User: What is the target?

Model: It is a protein from Gammaproteobacteria containing a gamma-butyrobetaine hydroxylase-like N-terminal domain. All structures and outcomes here are computed, and none rests on a binding measurement.

User: Here is the target sequence: MDAPSALRNSRSETVLRLEWADGERQALSHARLRGACPCAQCKAARLRGVIATVDPDVRLERIALQGYGVQLVFSDGHERGIYPWDYLRELGGTP

And the starting binder, a 90-residue minibinder: DEIVKVNSDGDWEIIRKNMAEIFKDPDQVLRFIAFLYKMAGDNPELKAKILGFYYMYKELRESGKSDEEIVLELEDFLKTIFSELEKLKR

Folding the sequences together gives this model.
Amino acid sequence: MDAPSALRNSRSETVLRLEWADGERQALSHARLRGACPCAQCKAARLRGVIATVDPDVRLERIALQGYGVQLVFSDGHERGIYPWDYLRELGGTP
Amino acid sequence: DEIVKVNSDGDWEIIRKNMAEIFKDPDQVLRFIAFLYKMAGDNPELKAKILGFYYMYKELRESGKSDEEIVLELEDFLKTIFSELEKLKR
């Protein structure tokens, strides 16, 4: 999956903006990213039917590139999530 | 606000830090393999090594090995693959 050309993190708006190579732009709130975390722990919780109580004030604090995606580190201390590029694009395409 | 310029290069140290999390999820492993395969370009020997790594991962997972055991058995193989990928950049 092709990487975006840029990521722009706005702490004040609590939004991560992605610009893809084909020019498509997406904005994903920090809370939505946290609630959709694809780490094994979060996936297991969702499969068990646990409704994630995402703090609406959660903030994305650090981004670490992984080649096929990004690791996102949040203000609640959660850092396990590695978000592949195709997963991020799919999230931004869902109403 | 911060801007992160994205490049296609993998960083072994960052990936090494996250290996246990990556290996827990076969879907992420498949994406990781596809990324490595793309980085290998027109190097068929390295592509064969990357596929061999994926086959070993699948066998270890199907045999019921723990995530920790899988990391332990595959760490050196992956390190070798990254060493070969770094040589291609020269």

Where does it sit?

Model: Its first strand pairs with the target's strand around L7 and N9, while its first two helices cover target Y68, I82 and their surroundings. This design is the baseline, the best so far, on which each set of replacements is made.

User: What does E2→G/I3→A/D9→N do to the binder?

Model: Binder E2 pairs backbones with target N9 and forms a salt bridge with R11. Binder I3 lies against target R8, and D9 grazes target G67. The calculation strongly disfavors the design and finds no reliable pose. Glycine and alanine may weaken the pairing strand.

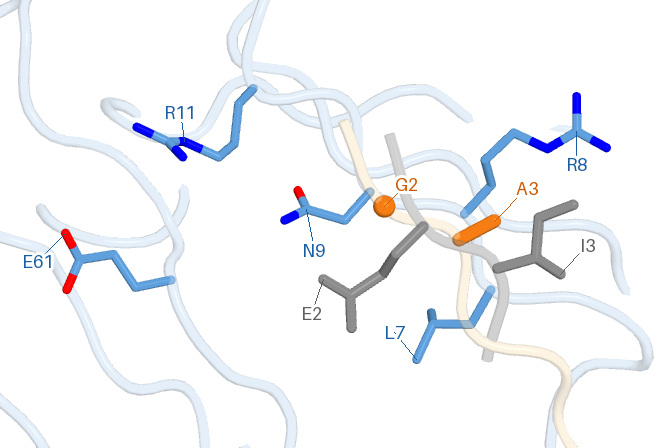
E2→G/I3→A near target R8, N9 and R11, with old side chains gray, new ones orange and target residues blue. These views use one predicted model apiece and draw its polar contacts as dashes; the text goes by what most predictions agree on, which may be fewer bonds.

User: And E2→Y/V4→L/Q28→Y?

Model: Like E2, binder V4 pairs with the target strand, at L7, and it also touches L65. Binder Q28 hydrogen-bonds to target Y68 and the I82 backbone. These replacements are predicted to be very harmful. Placement becomes uncertain, perhaps because the larger side chains crowd the interface.

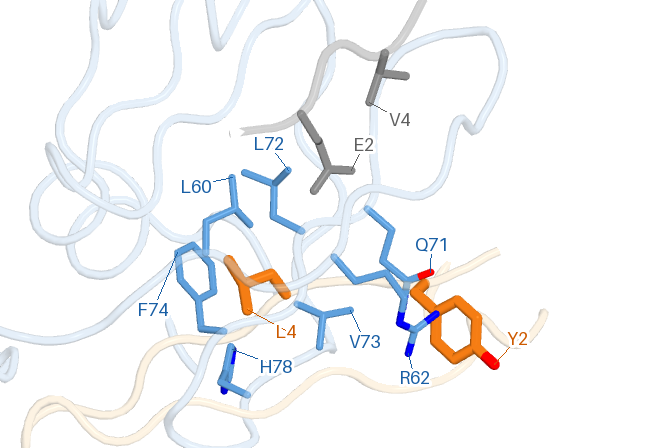
E2→Y/V4→L overlaid on the baseline pose, with target R62, Q71 and V73.

User: What about V6→T/F35→A/K38→S?

Model: Binder V6 nestles among target P4, L7, L65 and W85, F35 covers target G67 and Y68, and K38 forms a salt bridge with target D2. This design is heavily disfavored, with no dependable pose. Losing nonpolar surface and a charge pair could both matter.

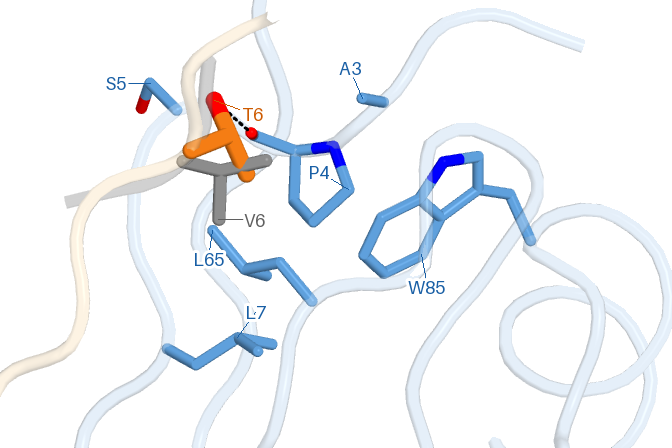
V6→T with target P4, L7, L65 and W85.

User: How does D1→S/G10→E/Q28→N fare?

Model: Binder D1 hydrogen-bonds to target S10 and the R11 backbone, G10 skims target G67, and Q28 reaches target Y68 and I82. The calculation disfavors the combination. Its pose is too uncertain to reveal a cause.

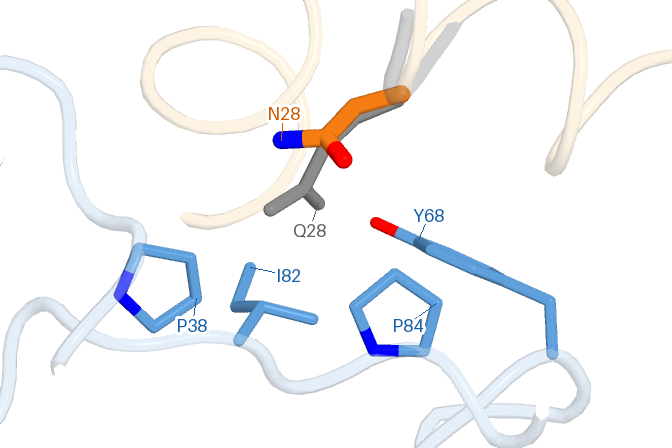
Q28→N overlaid on the baseline pose, with target Y68, I82 and P84.

User: And V6→G/N18→Q?

Model: Binder V6 fills the nonpolar patch by target W85, while N18 hydrogen-bonds to target Q66 and Q71. The pair is predicted to be very harmful, and no convincing complex emerges. Glycine plausibly leaves that patch uncovered.

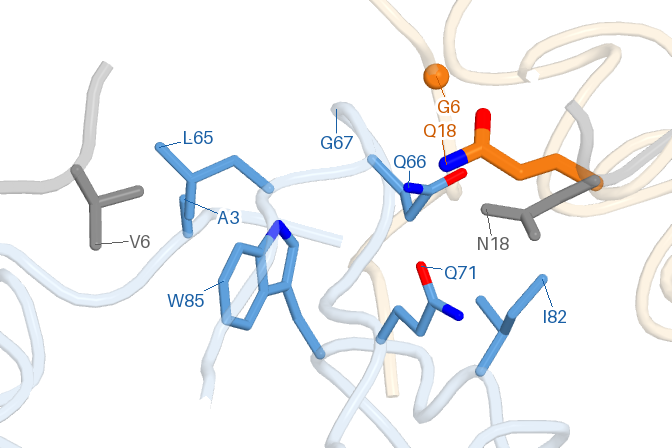
V6→G/N18→Q overlaid on the baseline pose, with target L65, Q66, Q71 and W85.

User: What happens with E21→N/F32→L/F35→Y?

Model: Binder E21 touches target C39 and R80 and hydrogen-bonds to the A40 backbone. Both phenylalanines rest on target Y68. The calculation strongly disfavors this set. Without a trustworthy pose, no single replacement can be blamed.

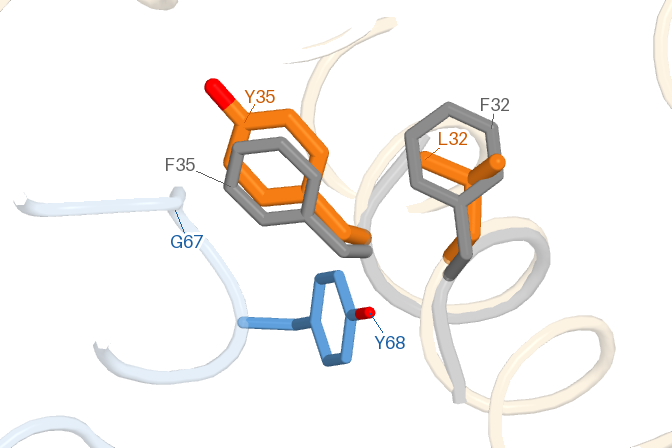
F32→L/F35→Y overlaid on the baseline pose, with target G67 and Y68.

User: And D1→Q/V4→A/F32→I?

Model: The old residues meet target S10, L65 and Y68, respectively. Considerable harm is predicted, and the binder has no settled position. Alanine suits strands less well than valine, which may contribute.

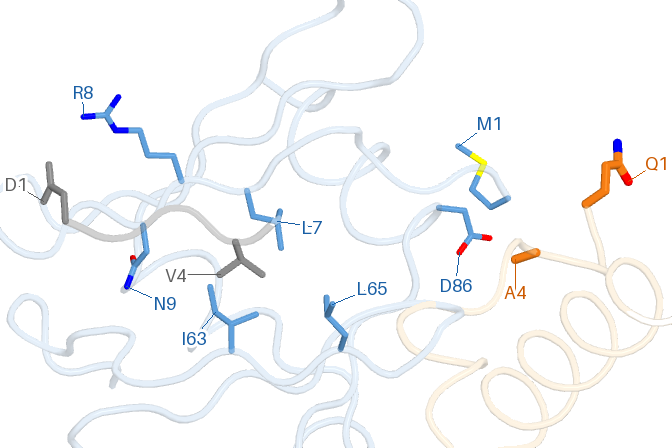
D1→Q/V4→A overlaid on the baseline pose, with target L7, N9 and L65.

User: What about D1→R/I22→M/F35→D?

Model: Binder D1 bonds to target S10, I22 sits against target Y68 and I82, and F35 also meets Y68. The design is strongly disfavored and cannot be placed reliably. Aspartate puts a charge where an aromatic ring packs, which is probably costly.

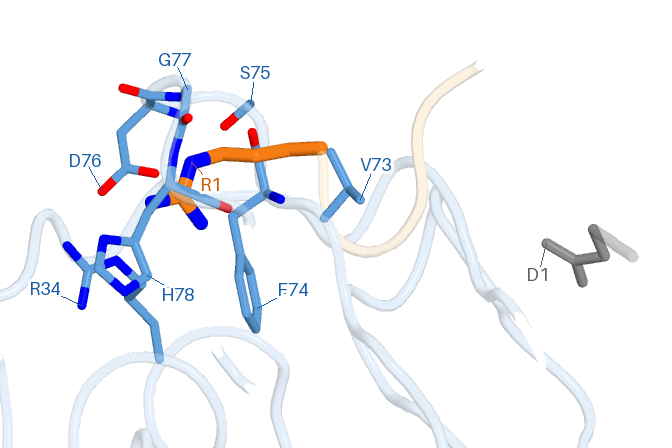
D1→R overlaid on the baseline pose, with target R34, S75 and D76.

User: And D1→S/V4→A?

Model: Binder D1 contacts target S10 and R11, and V4 contacts target L7 and L65. This pair is predicted to be very harmful, leaving the pose unresolved. Both changes lie in the pairing strand, suggesting that it is sensitive.

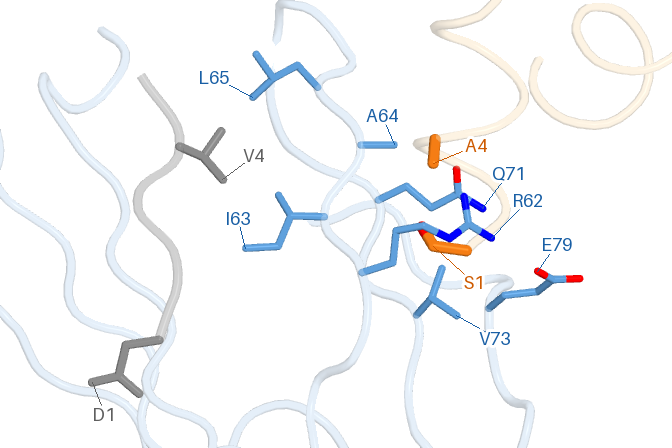
D1→S/V4→A overlaid on the baseline pose, with target I63, L65 and Q71.

User: How about V4→R/V6→F/R31→G?

Model: Both valines touch target L65, and binder R31 forms a salt bridge with target D86. The calculation disfavors this by a wide margin and offers no credible pose. Bulky residues may not fit the valine sites, and glycine tends to destabilize helices.

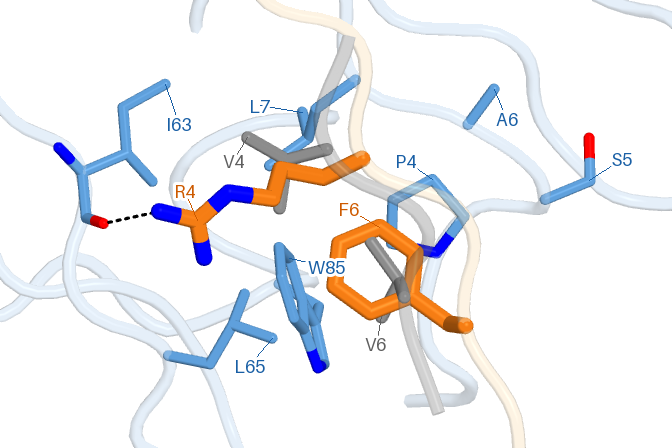
V4→R/V6→F with target L7, I63, L65 and W85.

User: What does E2→Q/E21→N/Q28→N do?

Model: Binder E2 has its salt bridge to target R11, E21 lies by target C39, A40 and R80, and Q28 bonds to target Y68 and I82. The calculation strongly favors this design, which becomes the baseline.

The pose shifts. Binder Q2 keeps the backbone pairing with target N9 without the salt bridge. Binder N21 now hydrogen-bonds to target Q66 and Q71, and N28 to the backbone of target R80 and I82. Binder G10 gains a backbone bond with target G67, while V6 loses target L7 and L65. Short amides seem to suit the shifted arrangement, but both asparagine replacements also appear in disfavored designs, so the credit belongs to the combination.

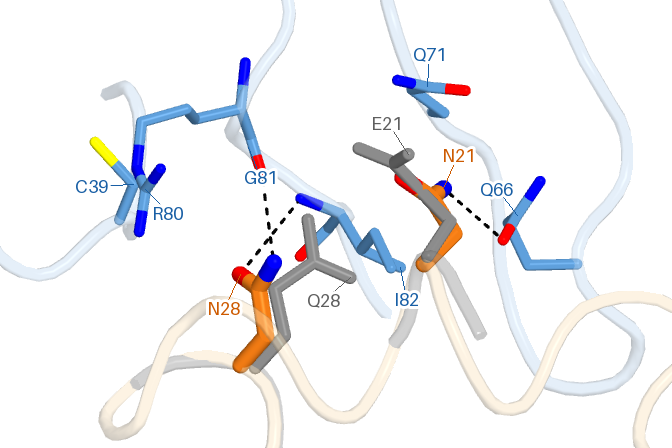
E21→N/Q28→N with both binders superimposed, showing target Q66, Q71, R80 and I82.

User: And I3→F/D9→Y/F32→I?

Model: In the baseline these binder residues lean on target R8, A3 and Y68, respectively. The replacements are predicted to be very harmful. No firm pose remains, so crowding by the new rings is only a guess.

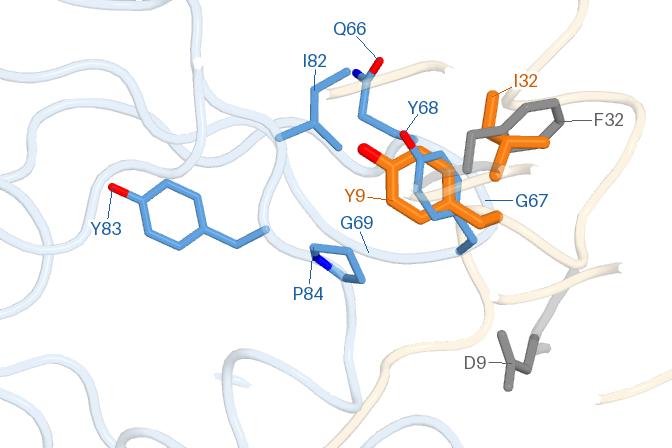
D9→Y/F32→I overlaid on the baseline pose, with target G67, Y68 and I82.

User: What about Q2→E/D27→I?

Model: Binder Q2 pairs with target N9, while D27 touches target A40 and forms a salt bridge with K43. This design is disfavored by the calculation. Binder E2 keeps the pairing, I27 packs against target C39, A40 and K43, and binder V4 loses its packing on target L7. The restored charge at binder position 2 or the greasy residue at 27 could be responsible.

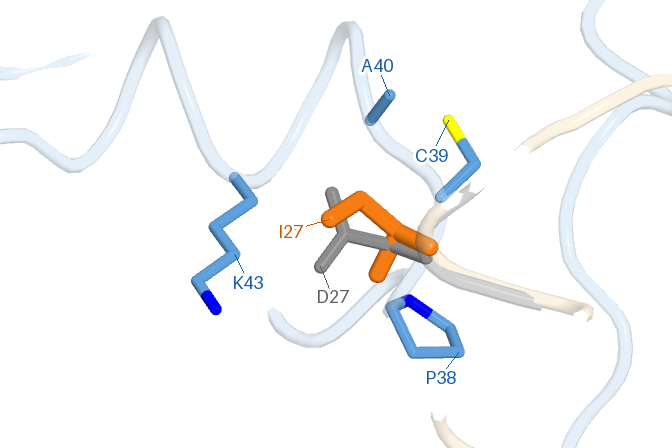
D27→I with target C39, A40 and K43.

User: And D1→S/Q2→N/V4→A?

Model: Binder D1 touches target S10, Q2 pairs with target N9, and V4 contacts target L7, I63 and L65. A strongly harmful effect is predicted, with no clear placement. Trimming valine again may strip useful nonpolar contact.

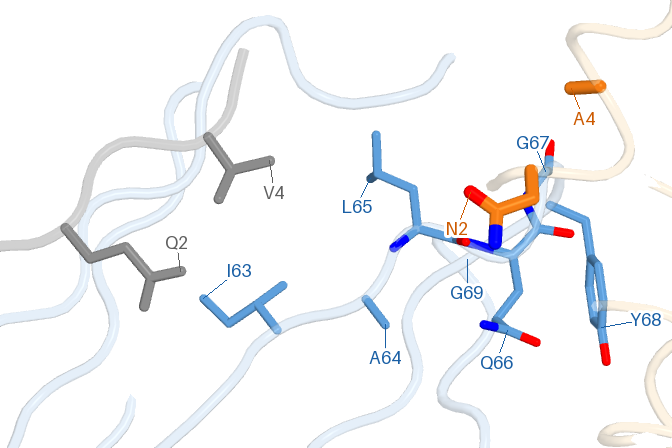
Q2→N/V4→A overlaid on the baseline pose, with target I63, L65 and Q66.

User: How does I14→T/N18→Y/K38→W fare?

Model: Binder I14 covers target Q66 and G67, N18 hydrogen-bonds to target Q66, and K38 forms a salt bridge with target D86. The calculation heavily disfavors the set, and its pose is doubtful. Large aromatics may be poor substitutes for those polar partners.

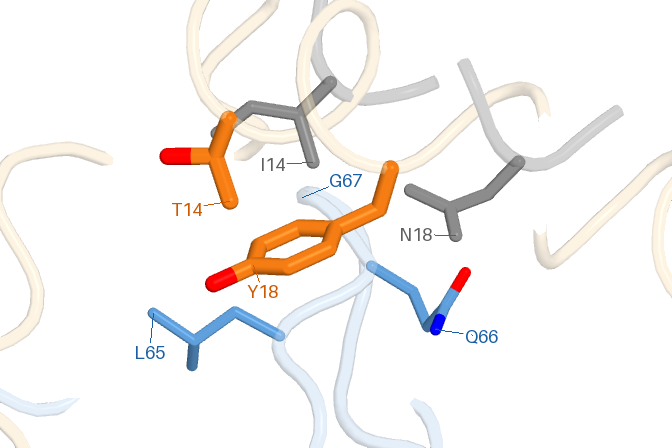
I14→T/N18→Y with target L65, Q66 and G67.

User: And I15→K/D25→E/N28→R?

Model: Binder I15 rests on target G67, D25 bonds to target A40 and R80, and N28 to the backbone of target R80 and I82. The design is predicted to be very harmful and yields no reliable complex. Longer side chains may overshoot these close partners.

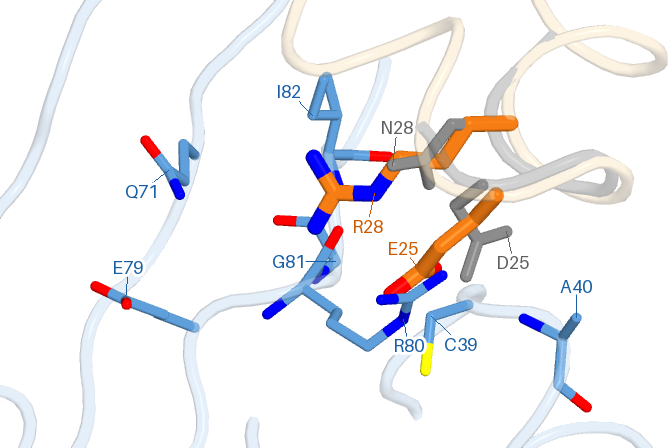
D25→E/N28→R overlaid on the baseline pose, with target A40, R80 and I82.

User: What about D11→Q/W12→F/F32→L?

Model: Binder D11 only brushes target G67, W12 has no consistent target contact, and F32 rests on target Y68. These replacements are predicted to be helpful and are carried into the baseline.

Binder Q11 packs against target G67 and hydrogen-bonds to its backbone, F12 still lacks a steady partner, and L32 keeps target Y68. Binder I15 and N28 also gain contact with Y68, though the bond from binder G10 to target G67 is lost. A closer fit along this target loop may explain the gain.

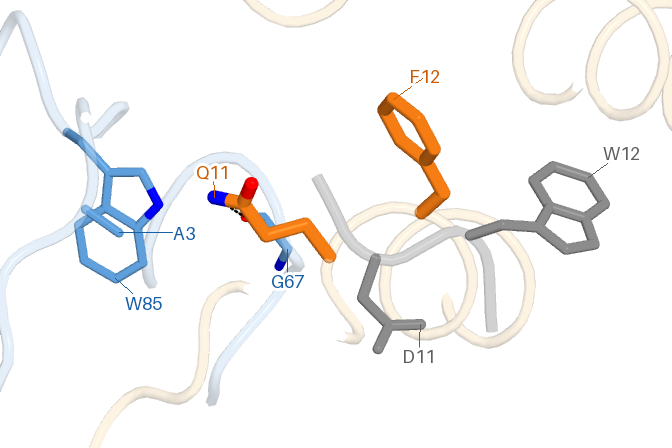
D11→Q/W12→F with target A3, G67 and W85.

User: And V6→N/N18→L?

Model: Binder V6 touches target P4 and W85 and pairs with S5, while N18 lies against target Q66. The calculation strongly disfavors the pair, leaving no dependable pose. A polar residue on the nonpolar patch and a nonpolar one beside glutamine both look mismatched.

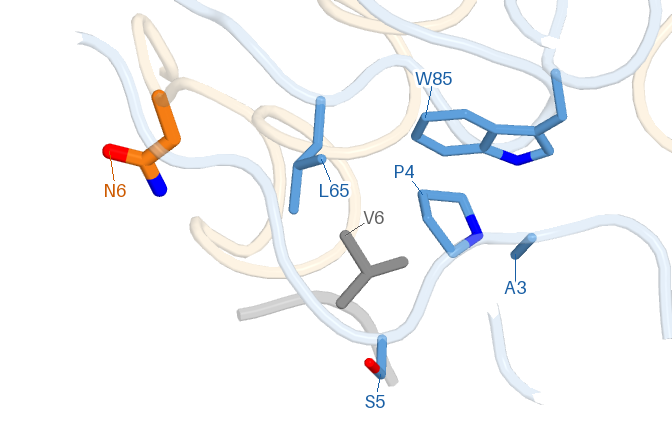
V6→N overlaid on the baseline pose, with target P4, S5 and W85.

User: What does D27→S/F35→Y do?

Model: Binder D27 contacts target A40 and K43, and F35 lies on target Y68. This design is favored by the calculation and becomes the baseline.

Binder S27 gives up the K43 salt bridge, hydrogen-bonds to the backbone of target P38, and packs against C39 and A40. Binder Y35 stays on target Y68, while Q11 loses its bond to target G67. Since both serine and isoleucine drop the salt bridge, a small polar group may matter more here than charge, although neither is tested alone.

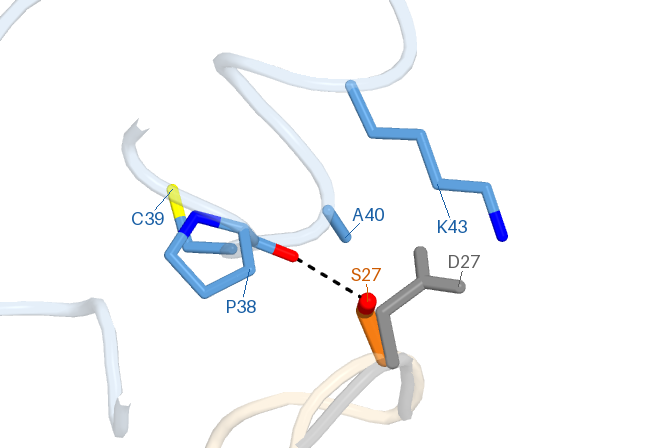
D27→S with target P38, C39, A40 and K43.

User: Which design is best overall?

Model: That one, which the calculation strongly favors over the start, with a confidently predicted interface. It carries E2→Q/D11→Q/W12→F/E21→N/D27→S/Q28→N/F32→L/F35→Y.

Its sequence is: DQIVKVNSDGQFEIIRKNMANIFKDPSNVLRLIAYLYKMAGDNPELKAKILGFYYMYKELRESGKSDEEIVLELEDFLKTIFSELEKLKR

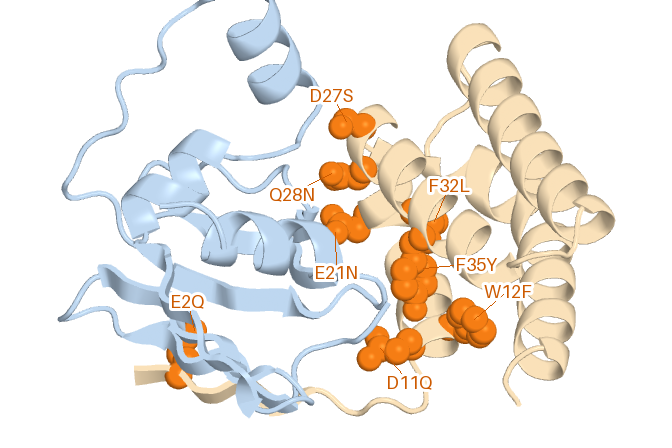
The final complex, with the target pale blue, the binder pale orange and side chains differing from the start as orange spheres.

User: So what does this target want from a binder?

Model: The predictions favor a binder strand paired with target S5, L7 and N9, with valines at binder positions 4 and 6 covering the nonpolar patch formed by target P4, I63, L65 and W85. Around target G67 and Y68, they favor nonpolar packing from binder I15, I22 and L32, plus a ring at 35.

Short polar side chains suit the rest: binder N21 for target Q66 and Q71, D25 for target R80, S27 for the target P38 backbone, and N28 for the backbone of target R80 and I82.

The predictions argue against replacing either valine, putting long or bulky residues at binder positions 18 and 28, or removing the ring at 35. Because every design changes several residues, these preferences describe combinations, and the same replacement can fare differently in another background.